Engineer: Which surface of the target does the binder cover?

Analyst: A mostly helical face of a chorismate mutase domain-containing protein from Vagococcus, along with a short loop. It mixes acidic side chains with exposed hydrophobic ones. The structures and binding outcomes here are all computed predictions, not measurements.

Engineer: The target sequence is MLKDQRDKIDAIDLELVRLLERRYSCVAEIIEKKKKHQLPILDEEREIEVIQKIKNGVTVSEYEDPIVESMQMIMDISKSYQAKK

The starting antibody Fv, numbered sequentially along each chain, is VH: DVQLQESGPSLVKPSQTLSLTCSVTGDTSRVVYWSWIRKFPGNRLEYMGYVFSSGNAYYNPSLKSRISITRDTSKNQYYLDLNSVTTEDTATYYCANNFLSYWGQGTLVTVSA VL: DIVLTQSPATLSVTPGNSVSLSCRASQSVVAALHWYQQKSHESPRLLIKAASTRASGIPSRFSGSGSGTDFTLSINSVETEDFGMYFCQQNVYPPRTFGGGTKLEIK

Modelled complex:
């Protein structure tokens, strides 16, 4: 009964995993460059810019609030992970 | 810029629920979630929790069984409920944005029999 | 929870002199350490974000340094308006935590 929808979600989730892996890799590279050049690692203004870009990318307005929450949590987890390394 | 203002009763009896409102005006487009913080006598600050516009809230584990943070986005209002208060909950209560760069003026709540 | 230990608890200074306030974290917070000023009967005011970046409108006599576990707020040539409480705050590990504060008072 729900097999078709579950198969679609499974494929979407696999795409999300790959995107998250790429995002973590990019963040790690950025942090290494900042350390090498003695730049501030954390940047609140950049975080605000990221959220604005995400809002601008949302086309289904009903999903804006949950998408923004999800991205904020991804950024927060990324910061915590990088601090533990 | 945003402006925040806390409101609610200044005196609450033990075992009752402390209920506060944070009213927000100004440009909220850069704020992702809203925080509640309190300052005890003796200058100790405690981050209590926060709520997203989605309505999902996250709490300091020390308060998890007693705290509820909610919102009404149409009014730009954010609410704190703290259940079963004791005199140890006497503090000045603040609301703030997600970066803690904009704070309300604070409201002193005294818990006394 | 991340414990932030501030020292000294009280610092007496004559206006015009420079001071340094210490904040030590119980484990690394990288550079996600923020400094707040709170004067009597006022709300906390963000001074320094991310260890070393001054917030908008903060005079240049305030500066921050440090990373990992040891952080310093420096006030060059203290002015009479600078007296009050100073708090550090970490924003990496939930729950967010504040230091116990340093009171800056006139000598």
């Amino acid at each position: 009964m729900l097999k078709d929808q579950r198969d679609k979600i499974d494929a979407i989730d696999l795409e999300l995993v790959r995107l998250l892996e790429r995002r973590y890799s990019c963040v790690a590279e950025i942090i290494e460059k900042k350390k090498k050049h003695q730049l501030p690692i954390l940047d609140e203004e950049r975080e605000i810019e990221v959220i604005q870009k995400i809002k601008n990318g949302v086309t289904v307005s009903e999903y804006e609030d949950p998408i923004v929450e999800s991205m904020q949590m991804i950024m927060d987890i990324s910061k915590s992970y990088q601090a533990k390394k | 810029d945003v402006q925040l203002q806390e409101s609610g009763p200044s005196l609450v009896k033990p075992s009752q629920t402390l209920s506060l409102t944070c009213s927000v005006t100004g440009d909220t487009s850069r704020v992702v979630y809203w925080s509640w913080i309190r300052k005890f006598p003796g200058n100790r600050l405690e981050y209590m929790g926060y709520v997203f516009s989605s309505g999902n809230a996250y709490y300091n584990p020390s308060l998890k069984s007693r705290i509820s943070i909610t919102r009404d986005t149409s009014k730009n209002q954010y609410y704190l409920d703290l259940n079963s208060v004791t005199t140890e909950d006497t503090a000045t209560y603040y609301c703030a944005n997600n970066f803690l760069s904009y704070w309300g003026q604070g409201t002193l709540v005294t818990v006394s029999a | 929870d991340i414990v932030l230990t501030q020292s000294p608890a009280t610092l007496s200074v004559t206006p015009g002199n420079s001071v340094s306030l210490s904040c030590r974290a119980s484990q690394s917070v990288v550079a996600a350490l923020h400094w707040y000023q709170q004067k009597s009967h006022e709300s906390p005011r963000l001074l320094i974000k991310a260890a070393s970046t001054r917030a908008s409108g903060i005079p240049s006599r305030f500066s921050g340094s440090g990373s990992g576990t040891d952080f310093t707020l420096s006030i060059n040539s203290v002015e009479t308006e600078d007296f009050g409480m100073y708090f550090c705050q970490q924003n990496v590990y939930p729950p967010r935590t504040f230091g116990g504060g340093t009171k800056l008072e006139i000598k």

What does VL V92P do?

Analyst: VL Val92, in CDR-L3, rests against target Ser80. The variant ranks lower, and no reliable pose emerges. Proline restricts the backbone, which this version of the loop may tolerate poorly.

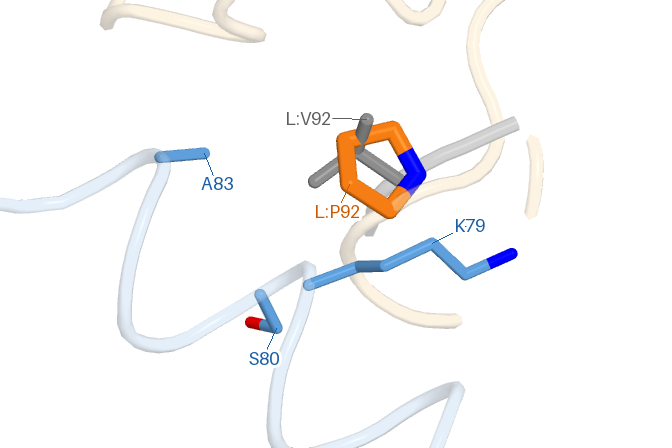
VL V92P near target Lys79, Ser80 and Ala83, with the old side chain gray, the new one orange and the target's residues blue. Here and below, any dashes link polar atoms that lie close in one sampled model; the description keeps to bonds found in a majority of the models.

Engineer: What about VH Y33H with VH Y58M?

Analyst: Tyr33 in CDR-H1 lies against target Gln72, while Tyr58 in CDR-H2 hydrogen-bonds to target Glu69 and touches Met73. The pair is predicted to be harmful, leaving the pose uncertain. Methionine cannot replace the tyrosine hydroxyl and histidine offers a smaller ring, so either could contribute.

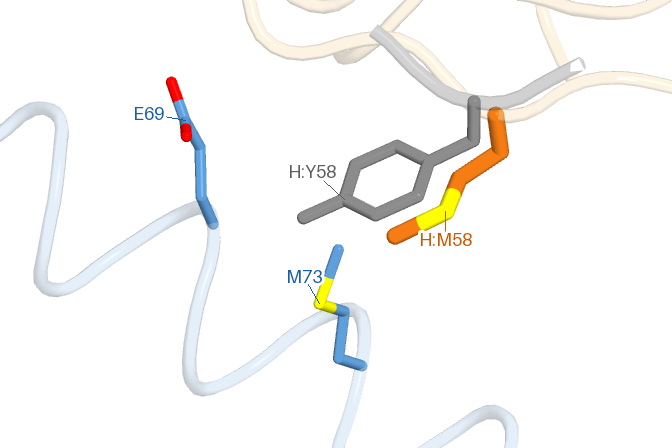
VH Y58M beside target Glu69 and Met73.

Engineer: Next come VH Y50N, VH N56D and VL A50L.

Analyst: VH Tyr50 grazes target Met73, VH Asn56 hydrogen-bonds to target Glu69, and VL Ala50 in CDR-L2 contacts target Leu42. This variant ranks lower and has no dependable placement. Aspartate would put a negative charge beside Glu69, a plausible cost, though the three mutations cannot be separated.

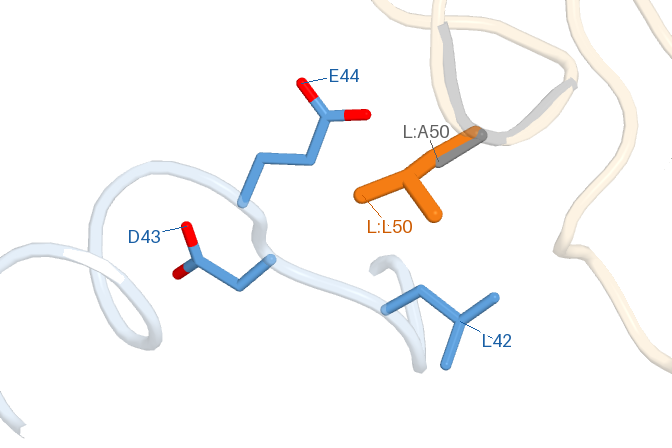
VL A50L, overlaid on the template's pose, near target Leu42, Asp43 and Glu44.

Engineer: And VH R30I alone?

Analyst: Arg30 in CDR-H1 forms a salt bridge with target Glu45 and leans on Ile48. The mutation is predicted to be harmful, and the model cannot settle on a pose. Isoleucine keeps hydrophobic bulk but gives up the charge and reach that probably suit this acidic helix.

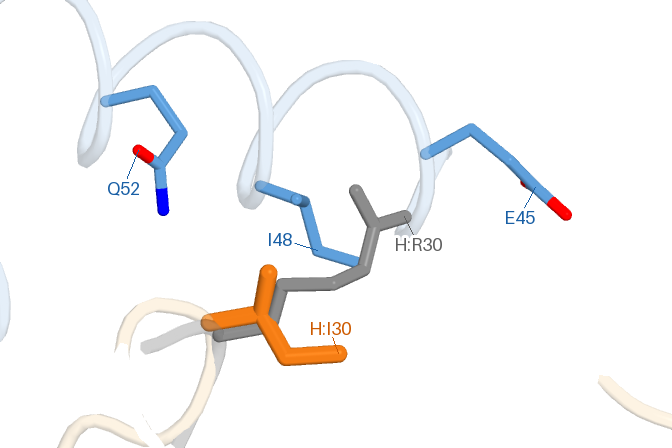
VH R30I with target Glu45, Ile48 and Gln52.

Engineer: How do VH F52K, VH S54H and VL A31F fare?

Analyst: In CDR-H2, Phe52 covers target Glu69, Gln72 and Met73, and Ser54 hydrogen-bonds to Glu69. VL Ala31 only brushes target Leu42. Together they rank lower, with no trustworthy complex. Losing a flat aromatic surface and a compact hydrogen-bond donor may outweigh any attraction between lysine and Glu69.

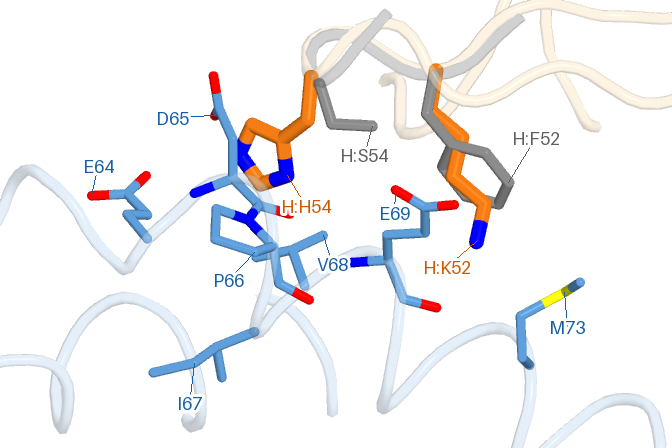
VH F52K and S54H, overlaid on the template's pose, beside target Glu64 through Glu69 and Met73.

Engineer: What if VL A50L is paired with VH Y58D?

Analyst: VL Ala50 touches target Leu42, and VH Tyr58 meets target Glu69 and Met73. The prediction is harmful, with the docking unresolved. Aspartate could repel Glu69, and leucine could crowd the target's loop. Both variants carrying A50L rank lower, but neither isolates it.

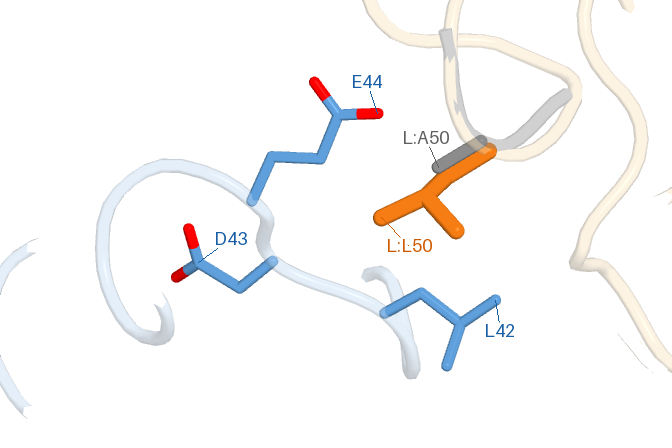
VL A50L, placed on the template's pose, with target Leu42, Asp43 and Glu44.

Engineer: What happens with VL Y93F?

Analyst: Tyr93 in CDR-L3 lies on target Ala83 and Lys84. The variant ranks higher and becomes the template. Phe93 keeps both contacts and adds target Ser80. Only the hydroxyl is removed, so this site seems to prefer a plain nonpolar ring.

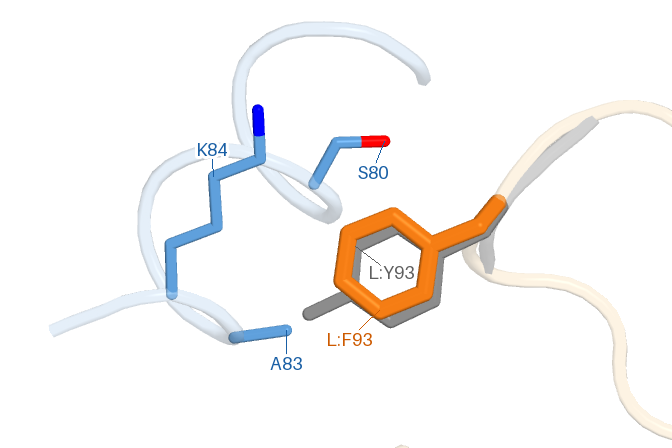
VL Y93F against target Ser80, Ala83 and Lys84.

Engineer: Then VH F99W, VL V30A and VL A32R?

Analyst: VH Phe99 in CDR-H3 sits against target Glu44, Glu47 and Ile48. In CDR-L1, Val30 touches target Ile41 and Ala83, and Ala32 touches Leu42. The set is predicted to be helpful and is carried forward.

VH Trp99 now covers target Asp43, Glu44 and Glu47, while VL Ala30 keeps only Ala83. VL Arg32 forms a salt bridge with Asp43 and contacts Ile41 and Lys79, despite sharing that lysine's charge. VL Ala31 and Ala50 also reach Ile41, and VL framework Lys49 replaces VH Arg30 as the partner of target Glu45. Better charge matching may explain the gain, though no single mutation can claim it.

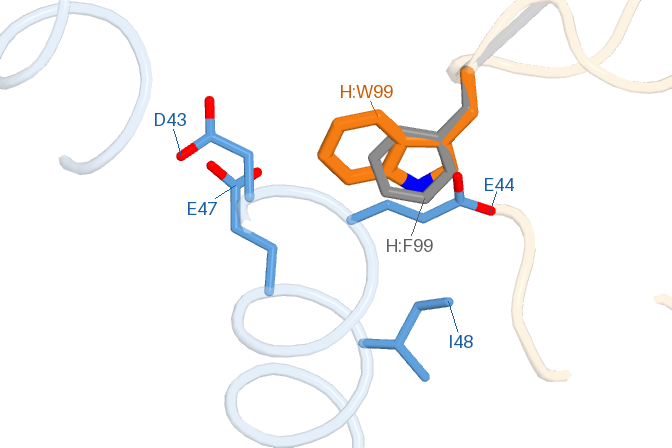
VH F99W among target Asp43, Glu44, Glu47 and Ile48.

Engineer: How about VH V32R with VL F93D?

Analyst: VH Val32 nestles against target Ile51 and Gln72, and VL Phe93 spans target Ser80, Ala83 and Lys84. This ranks far lower, without a credible pose. Both mutations put charges where nonpolar side chains packed, which is probably costly even with Lys84 near the aspartate.

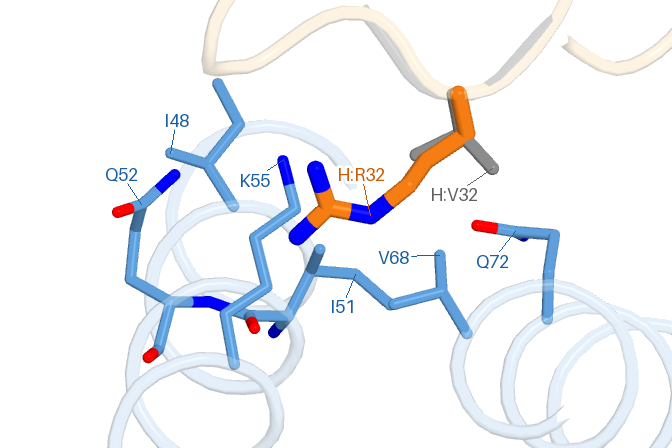
VH V32R, overlaid on the template's pose, amid target Ile48, Ile51, Gln52, Lys55, Val68 and Gln72.

Engineer: And VL A31P?

Analyst: Ala31 in this template contacts target Ile41. The mutation is predicted to be very harmful, and the binder's position becomes uncertain. Proline removes a backbone NH and may distort CDR-L1 right beside Arg32.

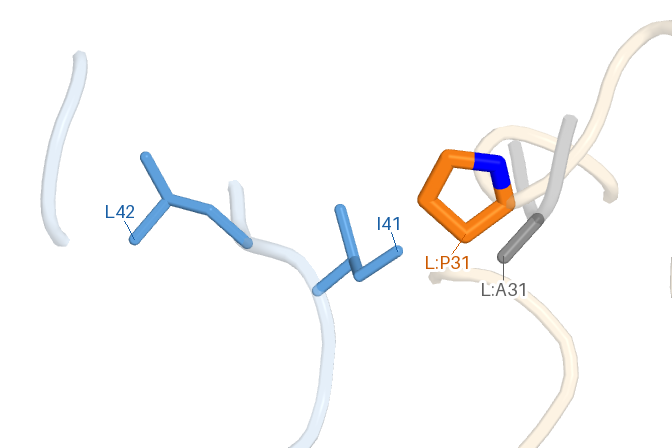
VL A31P next to target Ile41 and Leu42.

Engineer: What do VH Y50L and VL R32M do together?

Analyst: VH Tyr50 has only a glancing contact with target Met73, whereas VL Arg32 pairs with target Asp43 and touches Ile41 and Lys79. The variant ranks much lower. Leu50 makes no lasting contact, and Met32 touches only target Leu42. Target Glu45 switches from VL Lys49 back to VH Arg30, VH Trp99 leaves Asp43, and VL Ala50 leaves Ile41. This partly reverses the earlier rearrangement and suggests that the arginine anchors it, although Y50L may share the blame.

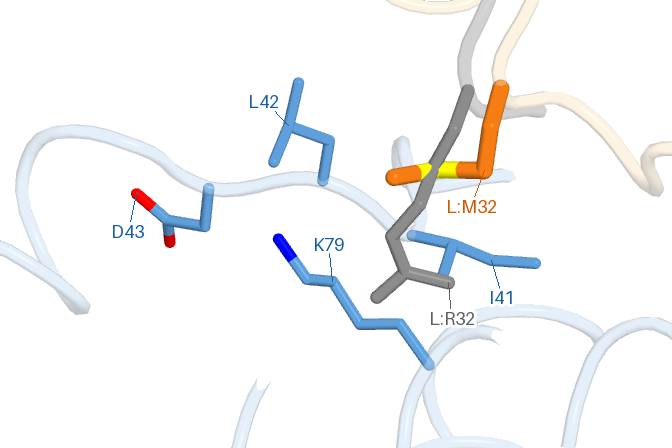
VL R32M with target Ile41, Leu42, Asp43 and Lys79.

Engineer: What does VL V92P do on this template?

Analyst: Here the backbone of Val92 hydrogen-bonds to target Ser80. The variant ranks far lower. Pro92 keeps that bond and adds target Ala83, VL Ser28 bonds to the Ala83 backbone, and VH Trp99 trades target Asp43 for Ile48. VL Arg32 and Ala50 both lose target Ile41. With gains and losses so mixed, the contacts do not explain such a large drop.

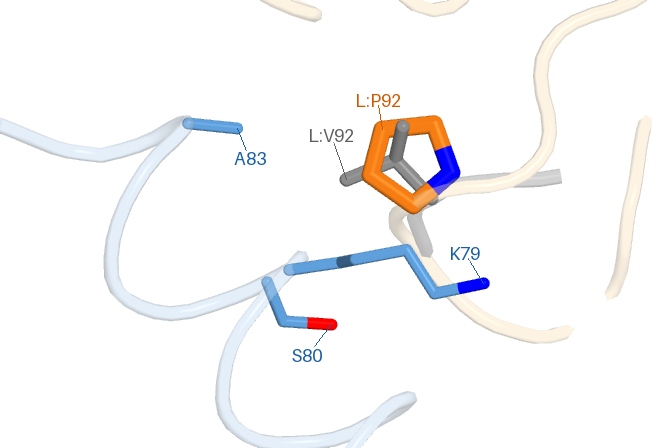
VL V92P beside target Lys79, Ser80 and Ala83.

Engineer: Next are VH R30Y and VH V32L.

Analyst: Arg30 now just leans on target Ile48, and Val32 contacts target Ile51 and Gln72. The pair is predicted to be strongly harmful and yields no convincing pose. Leucine may fit poorly in valine's space, or Arg30 may matter even without its salt bridge.

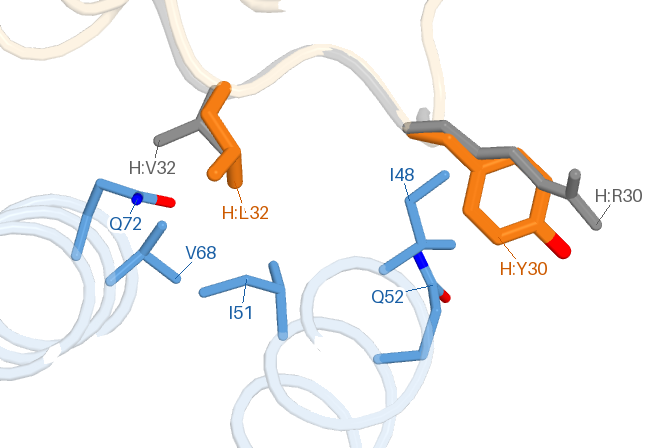
VH R30Y and V32L, overlaid on the template's pose, near target Ile48, Ile51, Gln52, Val68 and Gln72.

Engineer: What about VH N98Q, VL A31E and VL V92P?

Analyst: VH Asn98 in CDR-H3 has no stable target contact, VL Ala31 touches target Ile41, and the VL Val92 backbone bonds to target Ser80. The combination ranks higher and is the new template.

Gln98, one methylene longer, hydrogen-bonds to target Gln72. Glu31 keeps Ile41, and Pro92 rests on target Ala83 without the Ser80 bond. VH Val32 adds target Val68, and VH Trp99 leaves Asp43 but gains Ile48 and a hydrogen bond to Glu47. VL Arg32 keeps its salt bridge while packing less against Ile41 and Asp43. Since V92P alone ranks lower both times, its companions probably supply the benefit or change how the proline fits.

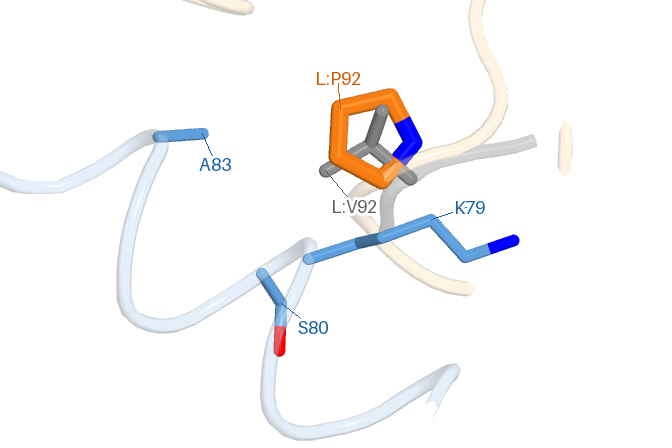
VL V92P with target Lys79, Ser80 and Ala83.

Engineer: And VH Y33F, VL S28G and VL E31V?

Analyst: VH Tyr33 lies against target Gln72, VL Ser28 skims target Ala83, and VL Glu31 contacts target Ile41. This ranks far lower, with no well-defined pose. Glycine may loosen CDR-L1, or the tyrosine hydroxyl or glutamate may matter in ways the contacts do not show.

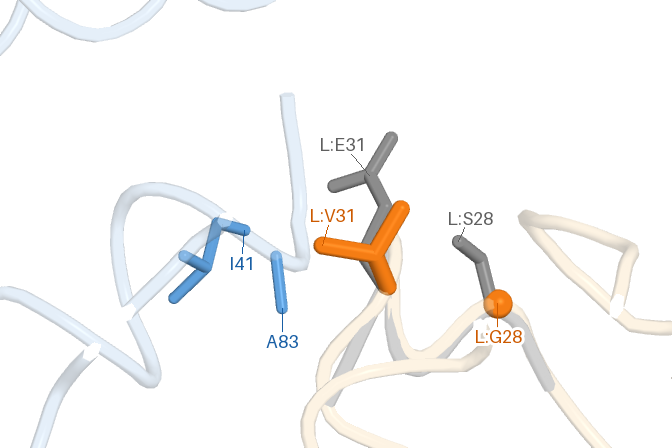
VL E31V and S28G, placed on the template's pose, near target Ile41 and Ala83.

Engineer: How do VH V31T and VL P94K fare?

Analyst: Neither Val31 in CDR-H1 nor Pro94 in CDR-L3 holds a steady contact with the target. The pair is predicted to be helpful and is kept. The new residues make no steady contact either, though VL Arg32 packs against target Asp43 again and VH Tyr58 loses target Met73. Any benefit is presumably indirect, perhaps through loop shape.

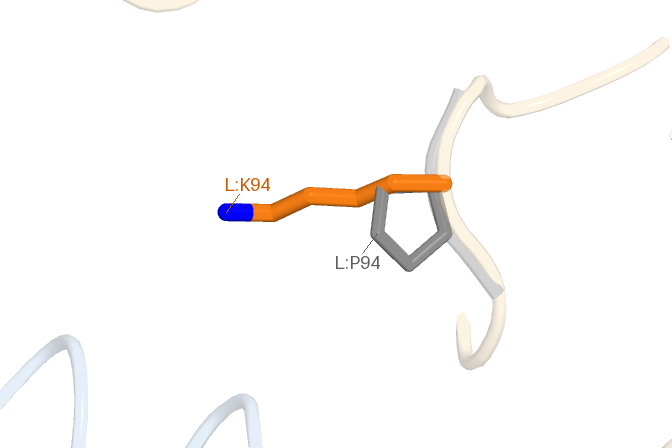
VL P94K, with no target residue close enough to draw.

Engineer: Which design is best overall?

Analyst: That last variant, which ranks far higher than the start and has a confidently predicted interface. It carries VH V31T, N98Q and F99W, and VL V30A, A31E, A32R, V92P, Y93F and P94K. Its sequence is VH: DVQLQESGPSLVKPSQTLSLTCSVTGDTSRTVYWSWIRKFPGNRLEYMGYVFSSGNAYYNPSLKSRISITRDTSKNQYYLDLNSVTTEDTATYYCANQWLSYWGQGTLVTVSA VL: DIVLTQSPATLSVTPGNSVSLSCRASQSVAERLHWYQQKSHESPRLLIKAASTRASGIPSRFSGSGSGTDFTLSINSVETEDFGMYFCQQNPFKPRTFGGGTKLEIK

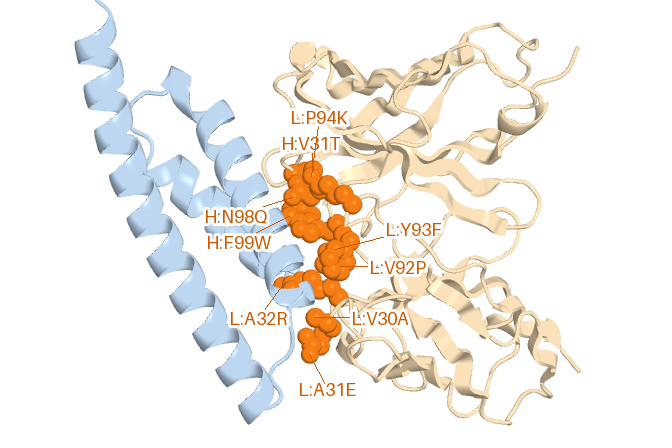
The final complex, with the target pale blue, the binder pale orange and side chains that differ from the start as orange spheres.

Engineer: So what does this target want from a binder?

Analyst: The predictions favor positive charges facing its acidic stretch, with VL Arg32 at target Asp43 and VL Lys49 at Glu45. They favor aromatic rings for packing: VH Trp99 over target Glu44, Glu47 and Ile48, VH Phe52 over Glu69 and Met73, and VL Phe93 over Ser80, Ala83 and Lys84. Neutral polar groups supply hydrogen bonds, from VH Ser54 and Asn56 to target Glu69 and from VH Gln98 to Gln72. In CDR-H1, they favor keeping Arg30 by target Ile48, compact Val32 against Ile51 and Val68, and Tyr33 on Gln72.

They disfavor proline at VL position 31, isoleucine at VH position 30, and VL V92P on its own. Acids facing target Glu69, larger residues at VH position 32 or VL position 50, and a charge replacing VL Phe93 also look unfavorable, though that evidence comes only from combined mutations.